# Nanobody edits against GTP cyclohydrolase I

Target, GTP cyclohydrolase I from Calditrichota (possibly a single domain): MADDLIVIRDIPFYSLCEHHLLPFFGKVHLAYIPRQNKVSGFSAITRLVDIFSRRLQIQERLTRQIANALMQFLDPRGVLVIVDAQQLCVSMRGTKKDSVRTVTRATRGEISPDCLPLLGFKTS

Starting nanobody, numbered sequentially along the chain: QVQLQESGGGLVQAGGSLRLSCVASGRITSDIAMVWFRQAPGKERKFVAAIPRIGTMYAESVKGRFTISRDNAKNTVHLQMNSLKPEDTAVYYCHSVDLRSEKQYWGKGTQVTVSS

Backbone model:
Amino acid sequence: MADDLIVIRDIPFYSLCEHHLLPFFGKVHLAYIPRQNKVSGFSAITRLVDIFSRRLQIQERLTRQIANALMQFLDPRGVLVIVDAQQLCVSMRGTKKDSVRTVTRATRGEISPDCLPLLGFKTS
Amino acid sequence: QVQLQESGGGLVQAGGSLRLSCVASGRITSDIAMVWFRQAPGKERKFVAAIPRIGTMYAESVKGRFTISRDNAKNTVHLQMNSLKPEDTAVYYCHSVDLRSEKQYWGKGTQVTVSS
């Protein structure tokens, strides 16, 4: 089962929060389990992330939309998506606020939580 | 360290046009988002337009009037501002984000004043 897992980490993204029109940006991490050895090239997956990012967004919705699109595009057995981002509105007020991050997660299909350490997920 | 320098601001009558430029210098990675913000007197700094790796994004108040473009070879971003209105009066700031390191950089700003 671990042999079938594909992990792509550190996909950069930049988006715009629809509530206050302020940027949020960071990294998308994802994992999927292919069906019948159907895999995709790295560039197609990063383009998918960029397509959903370059519109007005909410981080939670961005995360879910990427997961849903991967399910449709790859027809995998399961997918996990994590978005780990800075919100510019938090960081524009002061220097130390730059360290505050918001992490969102979406899971679809059959995928074990055991893959979370491979994505750098922290349980706190 | 990245340094940002804006230019092209000035005084213009309503209905006129200006073209702003922002040059990024220093240690530049190829994966940089370039962004324009503006700040009217007594107001918070507000998003205007961005050009990340691909595509463009605009605040609704400027769509159709402003165009952001990028010359990656020179690490320069431009903001073409047409059909200017008095409410476009602000200091315009160039902002960049190195998407790999997530470091942020700000320019010093350039004044745009639109007279009625």
């Amino acid at each position: 089962m671990a042999d079938d897992l594909i992990v792509i980490r550190d996909i950069p993204f930049y988006s715009l929060c629809e509530h206050h029109l302020l940027p949020f940006f960071g990294k998308v991490h994802l994992a999927y389990i292919p069906r019948q050895n159907k895999v995709s090239g790295f560039s197609a997956i990063t383009r998918l992330v960029d397509i959903f990012s370059r519109r007005l967004q909410i981080q939670e919705r961005l995360t879910r939309q990427i997961a849903n699109a991967l399910m449709q595009f790859l027809d995998p057995r399961g997918v996990l998506v994590i978005v780990d981002a800075q919100q510019l509105c938090v960081s524009m007020r002061g220097t130390k606020k730059d360290s505050v991050r918001t992490v969102t997660r979406a899971t679809r299909g059959e995928i074990s939580p055991d893959c979370l350490p491979l994505l750098g997920f922290k349980t706190s | 360290q990245v340094q940002l320098q804006e230019s092209g601001g000035g005084l213009v009558q309503a209905g006129g046009s200006l073209r702003l430029s922002c040059v990024a210098s220093g240690r530049i990675t190829s994966d940089i988002a370039m962004v324009w913000f503006r700040q009217a007197p007594g107001k918070e700094r507000k998003f205007v337009a961005a050009i990340p790796r691909i595509g463009t994004m605009y605040a609704e108040s400027v769509k159709g009037r402003f165009t952001i473009s990028r010359d990656n070879a020179k690490n320069t971003v431009h903001l073409q501002m047409n059909s200017l209105k008095p409410e476009d009066t602000a200091v315009y700031y160039c902002h960049s984000v190195d998407l790999r390191s997530e470091k942020q950089y700000w320019g010093k700003g350039t004044q745009v004043t639109v007279s009625s």

All structures and effects on binding described here come from computation, not experiment.

## Mutant 1: p.Asp31Gln/p.Val35Ile/p.Met57Phe

In CDR1, Asp31 has no steady contact and Val35 lies against target Tyr14; Met57 in CDR2 meets target Tyr14, Ser15 and Arg54. The mutant is predicted to bind more weakly than the parent sequence, the best design so far, and is dropped. Gln31 grazes target Pro12, Ile35 keeps Tyr14, and Phe57 settles against Leu16, Arg54 and Arg55. Binder Arg53 loses its hydrogen bond to the target's Pro12 backbone. The rigid phenyl ring may fit poorly, but no edit is isolated.

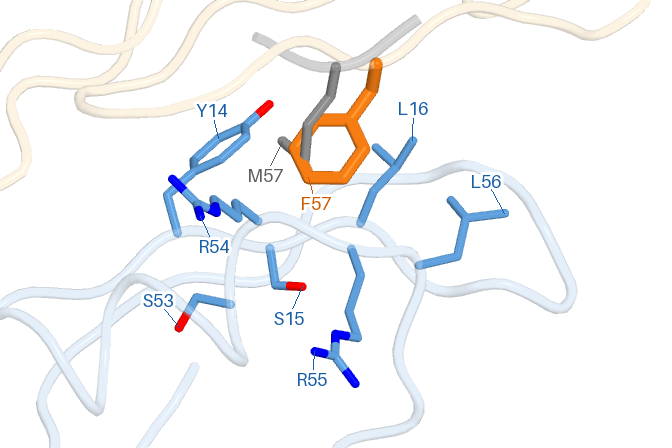
The p.Met57Phe edit near target Tyr14, Leu16, Arg54 and Arg55, with the old side chain gray, the new one orange and target residues blue. Only one of the repeated predictions is pictured each time, with dashes for its possible hydrogen bonds; the text counts only contacts that most of the models share.

## Mutant 2: p.Ile54Pro

Ile54 in CDR2 rests against target Asp50 and Arg54. Proline is expected to help and enters the parent sequence. Its backbone hydrogen-bonds to target Arg54, although binder Met57 loses Tyr14. Proline restricts backbone motion and may hold the loop in a shape suited to this bond.

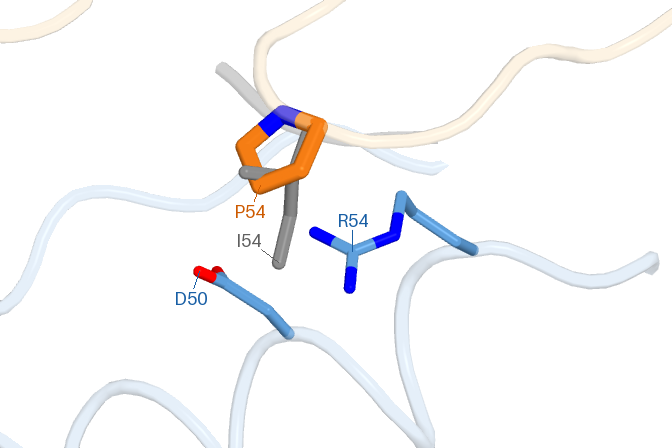
The p.Ile54Pro edit with target Asp50 and Arg54.

## Mutant 3: p.Pro54Val/p.Arg100Asp/p.Glu102Gly

Pro54 and CDR3 residue Arg100 make backbone hydrogen bonds to target Arg54 and Lys27, respectively. Glu102, also in CDR3, touches target Phe25 and Gly26, forms salt bridges with Lys27 and Arg101, and hydrogen-bonds to Gln86. Predicted binding is far weaker, and the parent sequence stands. The nanobody cannot be placed reliably, so its new contacts are unknown. Removing the Glu102 carboxylate is one plausible cause.

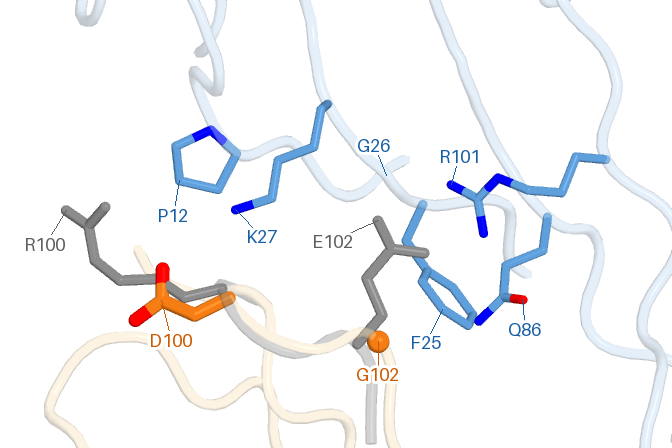
The p.Glu102Gly and p.Arg100Asp edits near target Pro12, Phe25, Lys27, Gln86 and Arg101.

## Mutant 4: p.Arg100Met

Arg100 engages target Lys27 through a backbone hydrogen bond. Methionine leaves predicted binding essentially unchanged and is not adopted here. Met100 keeps that bond and adds contact with target Pro12, suggesting that the arginine's charge is dispensable.

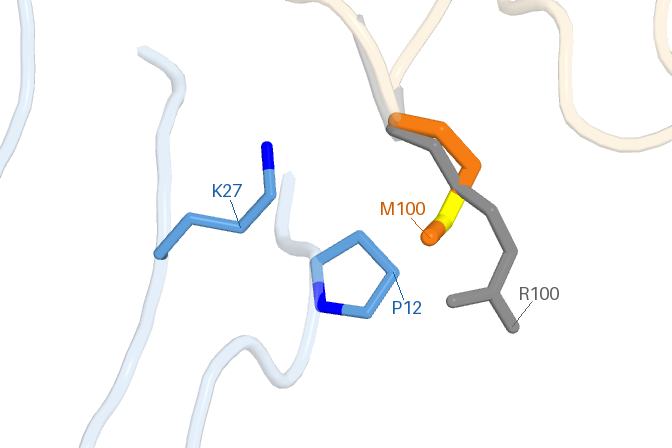
The p.Arg100Met edit with target Pro12 and Lys27.

## Mutant 5: p.Leu99Trp

Leu99 in CDR3 sits against target Tyr14 and makes a backbone hydrogen bond to Lys27. Tryptophan is expected to hurt greatly and is discarded. It reaches target Pro12 and Tyr14, but the Lys27 bond disappears and the nanobody shifts. Binder Phe47 leaves target Leu16, Met57 meets target Leu56, and binder Arg53 approaches the like-charged target Arg54. The indole is probably too bulky for the original arrangement.

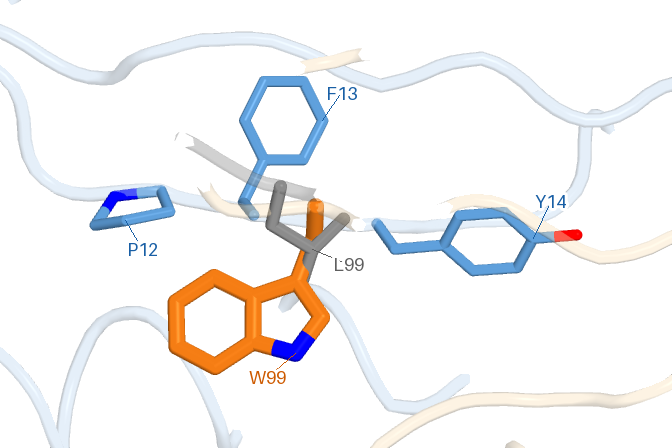
The p.Leu99Trp edit with target Pro12, Phe13 and Tyr14.

## Mutant 6: p.Pro54Ser/p.Gly55Asp/p.Glu102Leu

Pro54 bonds to target Arg54, its CDR2 neighbour Gly55 has no steady partner, and Glu102 bridges target Lys27 and Arg101. This combination is predicted to bind far more weakly and is not kept. No dependable model of the complex emerges. A less constrained CDR2 and the missing salt bridges could both contribute.

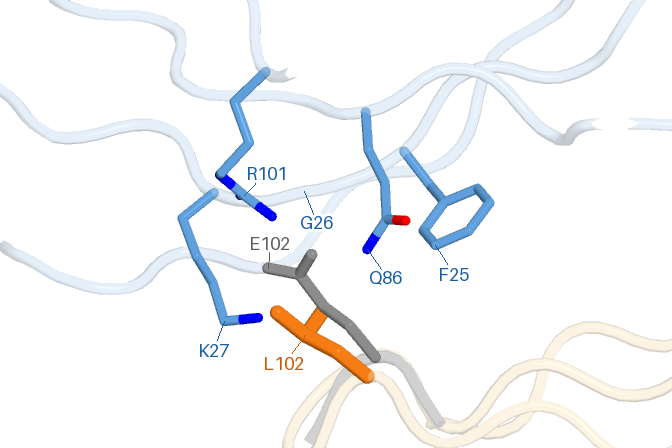
The p.Glu102Leu edit, laid onto the earlier design's pose, near target Phe25, Lys27, Gln86 and Arg101.

## Mutant 7: p.Val35Thr/p.Arg100Met/p.Lys103Glu

Val35 touches target Tyr14, Arg100 bonds to Lys27, and Lys103 in CDR3 lacks a steady contact. The mutant is predicted to bind more tightly and becomes the parent sequence. Thr35 hydrogen-bonds to target Tyr14, Met100 keeps Lys27 and adds Pro12, and Glu103 forms a salt bridge with Lys97. Binder Ala50 and Met57 regain contact with Tyr14. Because Met100 alone is neutral, the new hydroxyl and the charge reversal are likelier sources of the gain, though their shares are unknown.

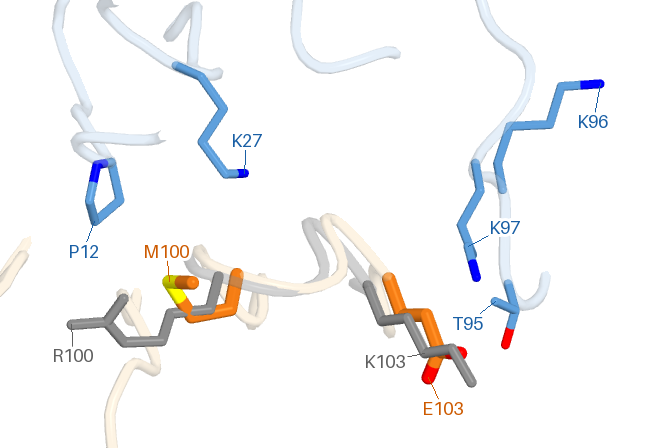
The p.Arg100Met and p.Lys103Glu edits near target Pro12, Lys27 and Lys97.

## Mutant 8: p.Ser101Gly

Ser101 in CDR3 makes no lasting contact with the target. Glycine is expected to hurt, so serine stays. Gly101 also has no partner; binder Glu102 gains target Gly26, but Phe47 loses Pro23 and Met57 loses Tyr14 and Arg54. The effect seems indirect, perhaps arising from a more flexible loop.

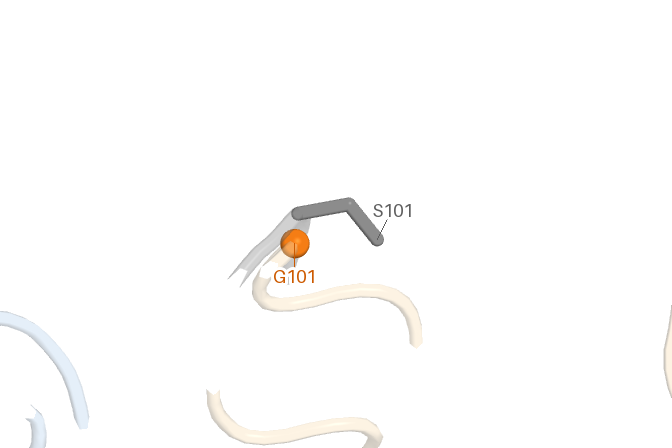
The p.Ser101Gly edit, with no target residue close enough to be drawn.

## Mutant 9: p.Leu99Ile

Leu99 contacts target Tyr14 and bonds to Lys27. With its isomer, the nanobody is predicted to bind more weakly, and leucine is retained. Ile99 preserves both interactions and adds target Pro12. Binder Phe47 trades target Pro23 for Leu21, while Phe37 loses Val90 and Ala50 loses Tyr14. Branching closer to the backbone may alter how the nanobody seats.

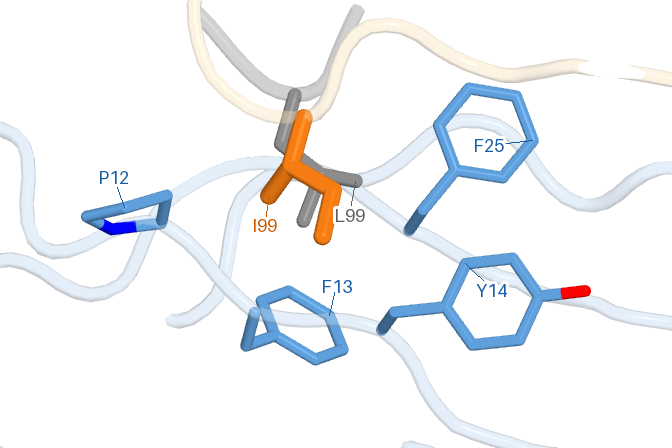
The p.Leu99Ile edit near target Pro12, Tyr14 and Phe25.

## Mutant 10: p.Ala50Leu

Ala50 in CDR2 lies against target Tyr14. Leucine is expected to hurt and is not carried forward. It still touches Tyr14, but binder Pro52 and Met57 no longer do, and Phe47 loses target Pro23. The larger side chain probably crowds its neighbours away from the tyrosine.

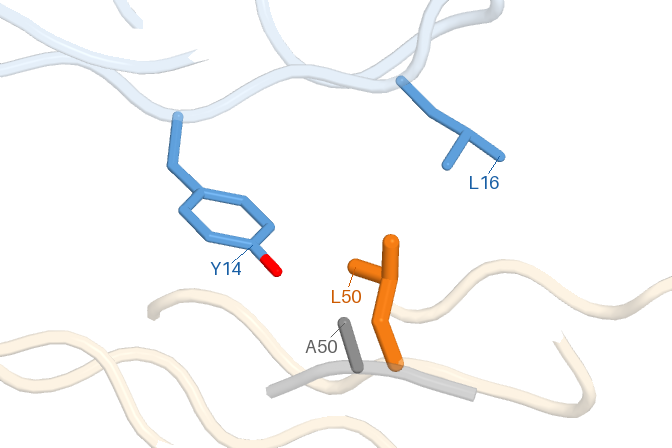
The p.Ala50Leu edit with target Tyr14 and Leu16.

## Mutant 11: p.His95Met/p.Leu99Asp/p.Glu102Gln

Within CDR3, His95 touches target Leu88, Leu99 meets Tyr14 and Lys27, and Glu102 pairs with Lys27 and Arg101. Together the edits are expected to hurt severely, leaving the parent sequence in place. The binding position is too uncertain to assign contacts. Aspartate puts charge at a hydrophobic contact and glutamine cannot form salt bridges, so either might be responsible, as might Met95.

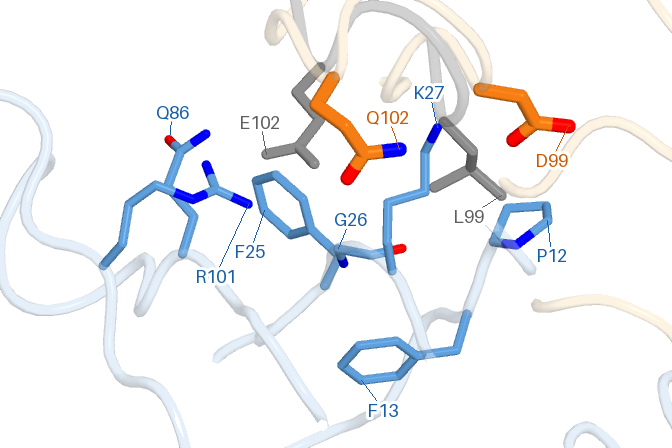
The p.Glu102Gln and p.Leu99Asp edits near target Pro12, Phe25, Lys27, Gln86 and Arg101.

## Mutant 12: p.Thr35Ile/p.Leu99Val/p.Tyr105Asn

Thr35 hydrogen-bonds to target Tyr14, Leu99 meets Tyr14 and Lys27, and Tyr105 in CDR3 brushes Thr95. The mutant is predicted to bind much more weakly and is set aside. Ile35 touches Tyr14 without a hydrogen bond, Val99 keeps the leucine's partners and adds Pro12, and Asn105 has no steady contact. Binder Phe47 and Trp106 lose target Pro23 and Val90, respectively. The missing hydroxyl and the shorter, β-branched residue 99 may both matter.

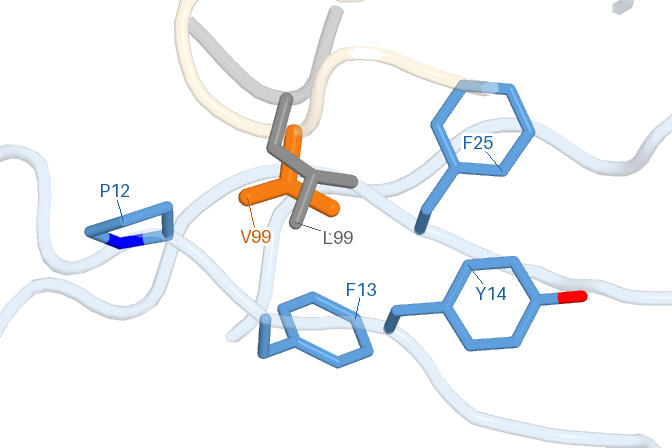
The p.Leu99Val edit near target Pro12, Tyr14 and Phe25.

## Mutant 13: p.Glu102Leu

Glu102 lies against target Phe25 and makes polar contacts with Lys27, Arg101 and Gln86. Leucine on its own is expected to hurt, and glutamate remains. Leu102 touches target Phe25 and Gly26 but forfeits all the polar contacts; binder Trp106 trades target Val90 for Met92, and Phe47 loses Pro23. Hydrophobic contact apparently cannot replace charge pairing here. The penalty is smaller than in mutant 6, hinting that the CDR2 edits contribute there, although the parent sequences differ.

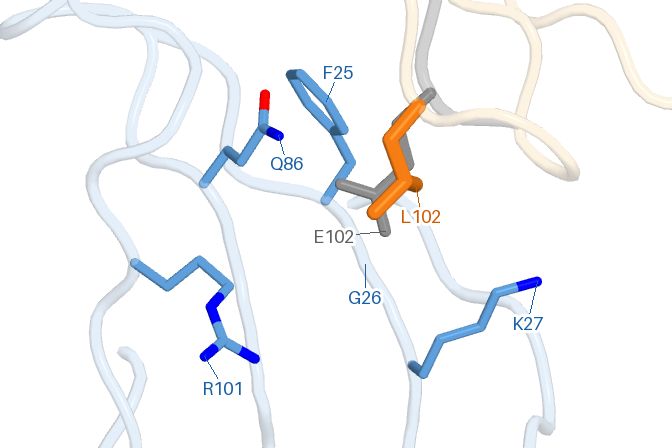
The p.Glu102Leu edit near target Phe25, Gly26, Lys27, Gln86 and Arg101.

## Mutant 14: p.Pro52Leu/p.Leu99Val/p.Tyr105Trp

Pro52 in CDR2 contacts target Tyr14 and Arg54, Leu99 meets Tyr14 and Lys27, and Tyr105 skims Thr95. Predicted binding weakens sharply, and none of the edits is kept. Leu52 retains the proline's partners, Trp105 has none, and Val99 touches Pro12 and Tyr14 without the Lys27 bond. Binder Phe37, Phe47 and Ala50 lose the same contacts as with Ile99, despite gains at Phe47 and Glu102. This resemblance casts suspicion on β-branching at position 99, although valine is never tested alone.

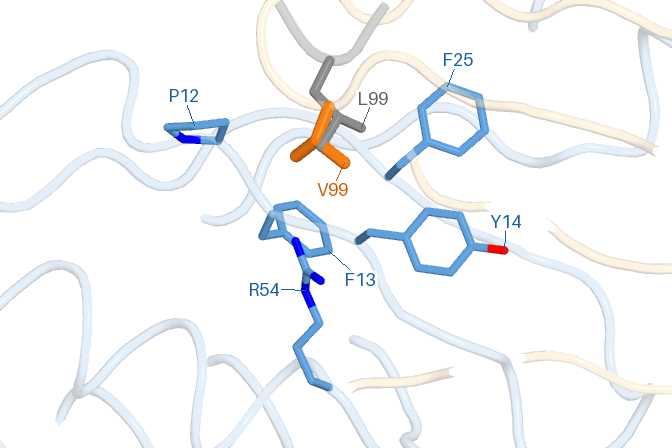
The p.Leu99Val edit near target Pro12, Tyr14, Phe25 and Arg54.

## Mutant 15: p.Leu99Arg

Leu99 provides hydrophobic contact with target Tyr14 and a backbone bond to Lys27. The arginine mutant is predicted to bind far more weakly and is dropped. Arg99 keeps both interactions, reaches target Pro12 and forms a salt bridge with Asp50. However, binder Ala50 and Met57 lose Tyr14, and Phe47 loses Pro23. The salt bridge probably does not repay the cost of accommodating a long, charged side chain.

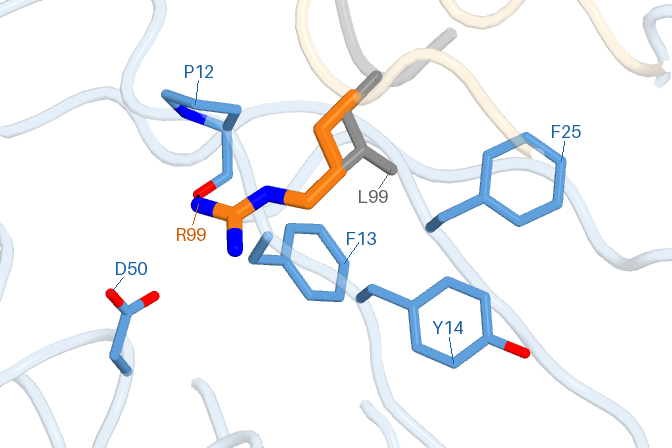
The p.Leu99Arg edit near target Pro12, Tyr14, Phe25 and Asp50.

## Mutant 16: p.Asp31Asn/p.Ile32Asn/p.Gly55His

Asp31 and Ile32 in CDR1 and Gly55 in CDR2 all lack steady target contacts. The edits are expected to help, and all enter the parent sequence. His55 lies against target Arg54 and hydrogen-bonds to it, while binder Leu99 gains target Phe25. Neither asparagine finds a partner. The imidazole offers the most direct explanation, but indirect effects from CDR1 cannot be excluded.

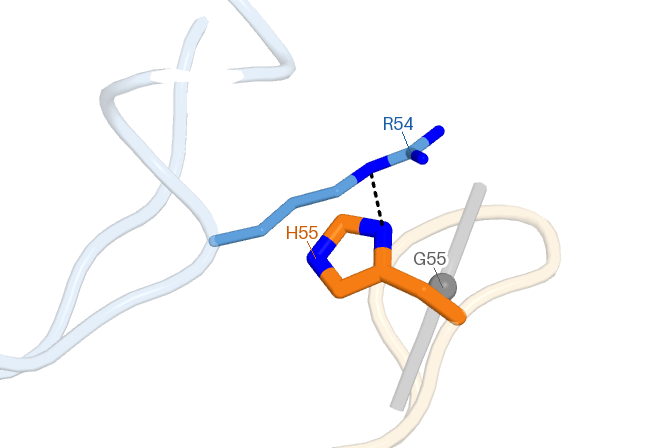
The p.Gly55His edit with target Arg54.

## Final design

Mutant 16 is the best overall, with a confidently modelled interface and far tighter predicted binding than the starting nanobody. It carries p.Asp31Asn/p.Ile32Asn/p.Val35Thr/p.Ile54Pro/p.Gly55His/p.Arg100Met/p.Lys103Glu.

Final sequence: QVQLQESGGGLVQAGGSLRLSCVASGRITSNNAMTWFRQAPGKERKFVAAIPRPHTMYAESVKGRFTISRDNAKNTVHLQMNSLKPEDTAVYYCHSVDLMSEEQYWGKGTQVTVSS

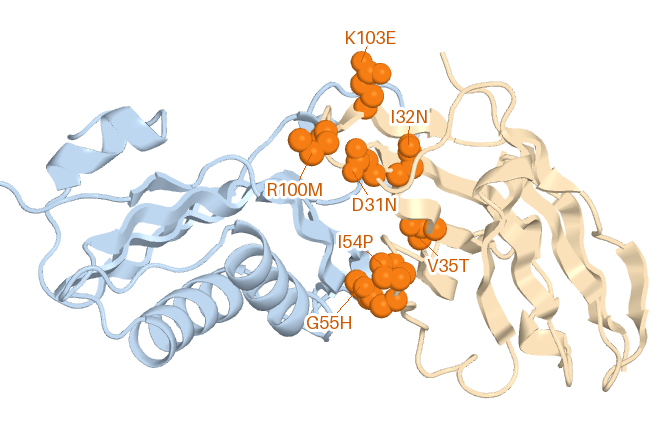
The whole final complex, with the target pale blue, the binder pale orange and side chains that differ from the start as orange spheres.

## What the predictions favor

The predictions favor a close fit around target Tyr14, supplied by binder Ala33, Ala50, Pro52, Met57, Val97 and Leu99, with a hydrogen bond from Thr35. Position 50 is best kept small and position 99 as leucine. Binder Phe37, Phe47, His95 and Trp106 cover a hydrophobic target surface comprising Leu16, Pro23, Leu88, Val90 and Met92.

In CDR3, the models favor an acid at 102 to pair with target Lys27 and Arg101, backbone bonds from 99 and 100 to Lys27, and serine over glycine at 101. Position 100 accepts arginine or methionine. In CDR2, His55 engages target Arg54. Pro54 and Glu103 arrive with predicted gains, although their contacts do not persist in the final model.

The edits to avoid are added bulk at binder positions 50 and 99, β-branching or charge at 99, and removal of the charge at 102. An extra contact is seldom worthwhile in these predictions when it disturbs the packing around it.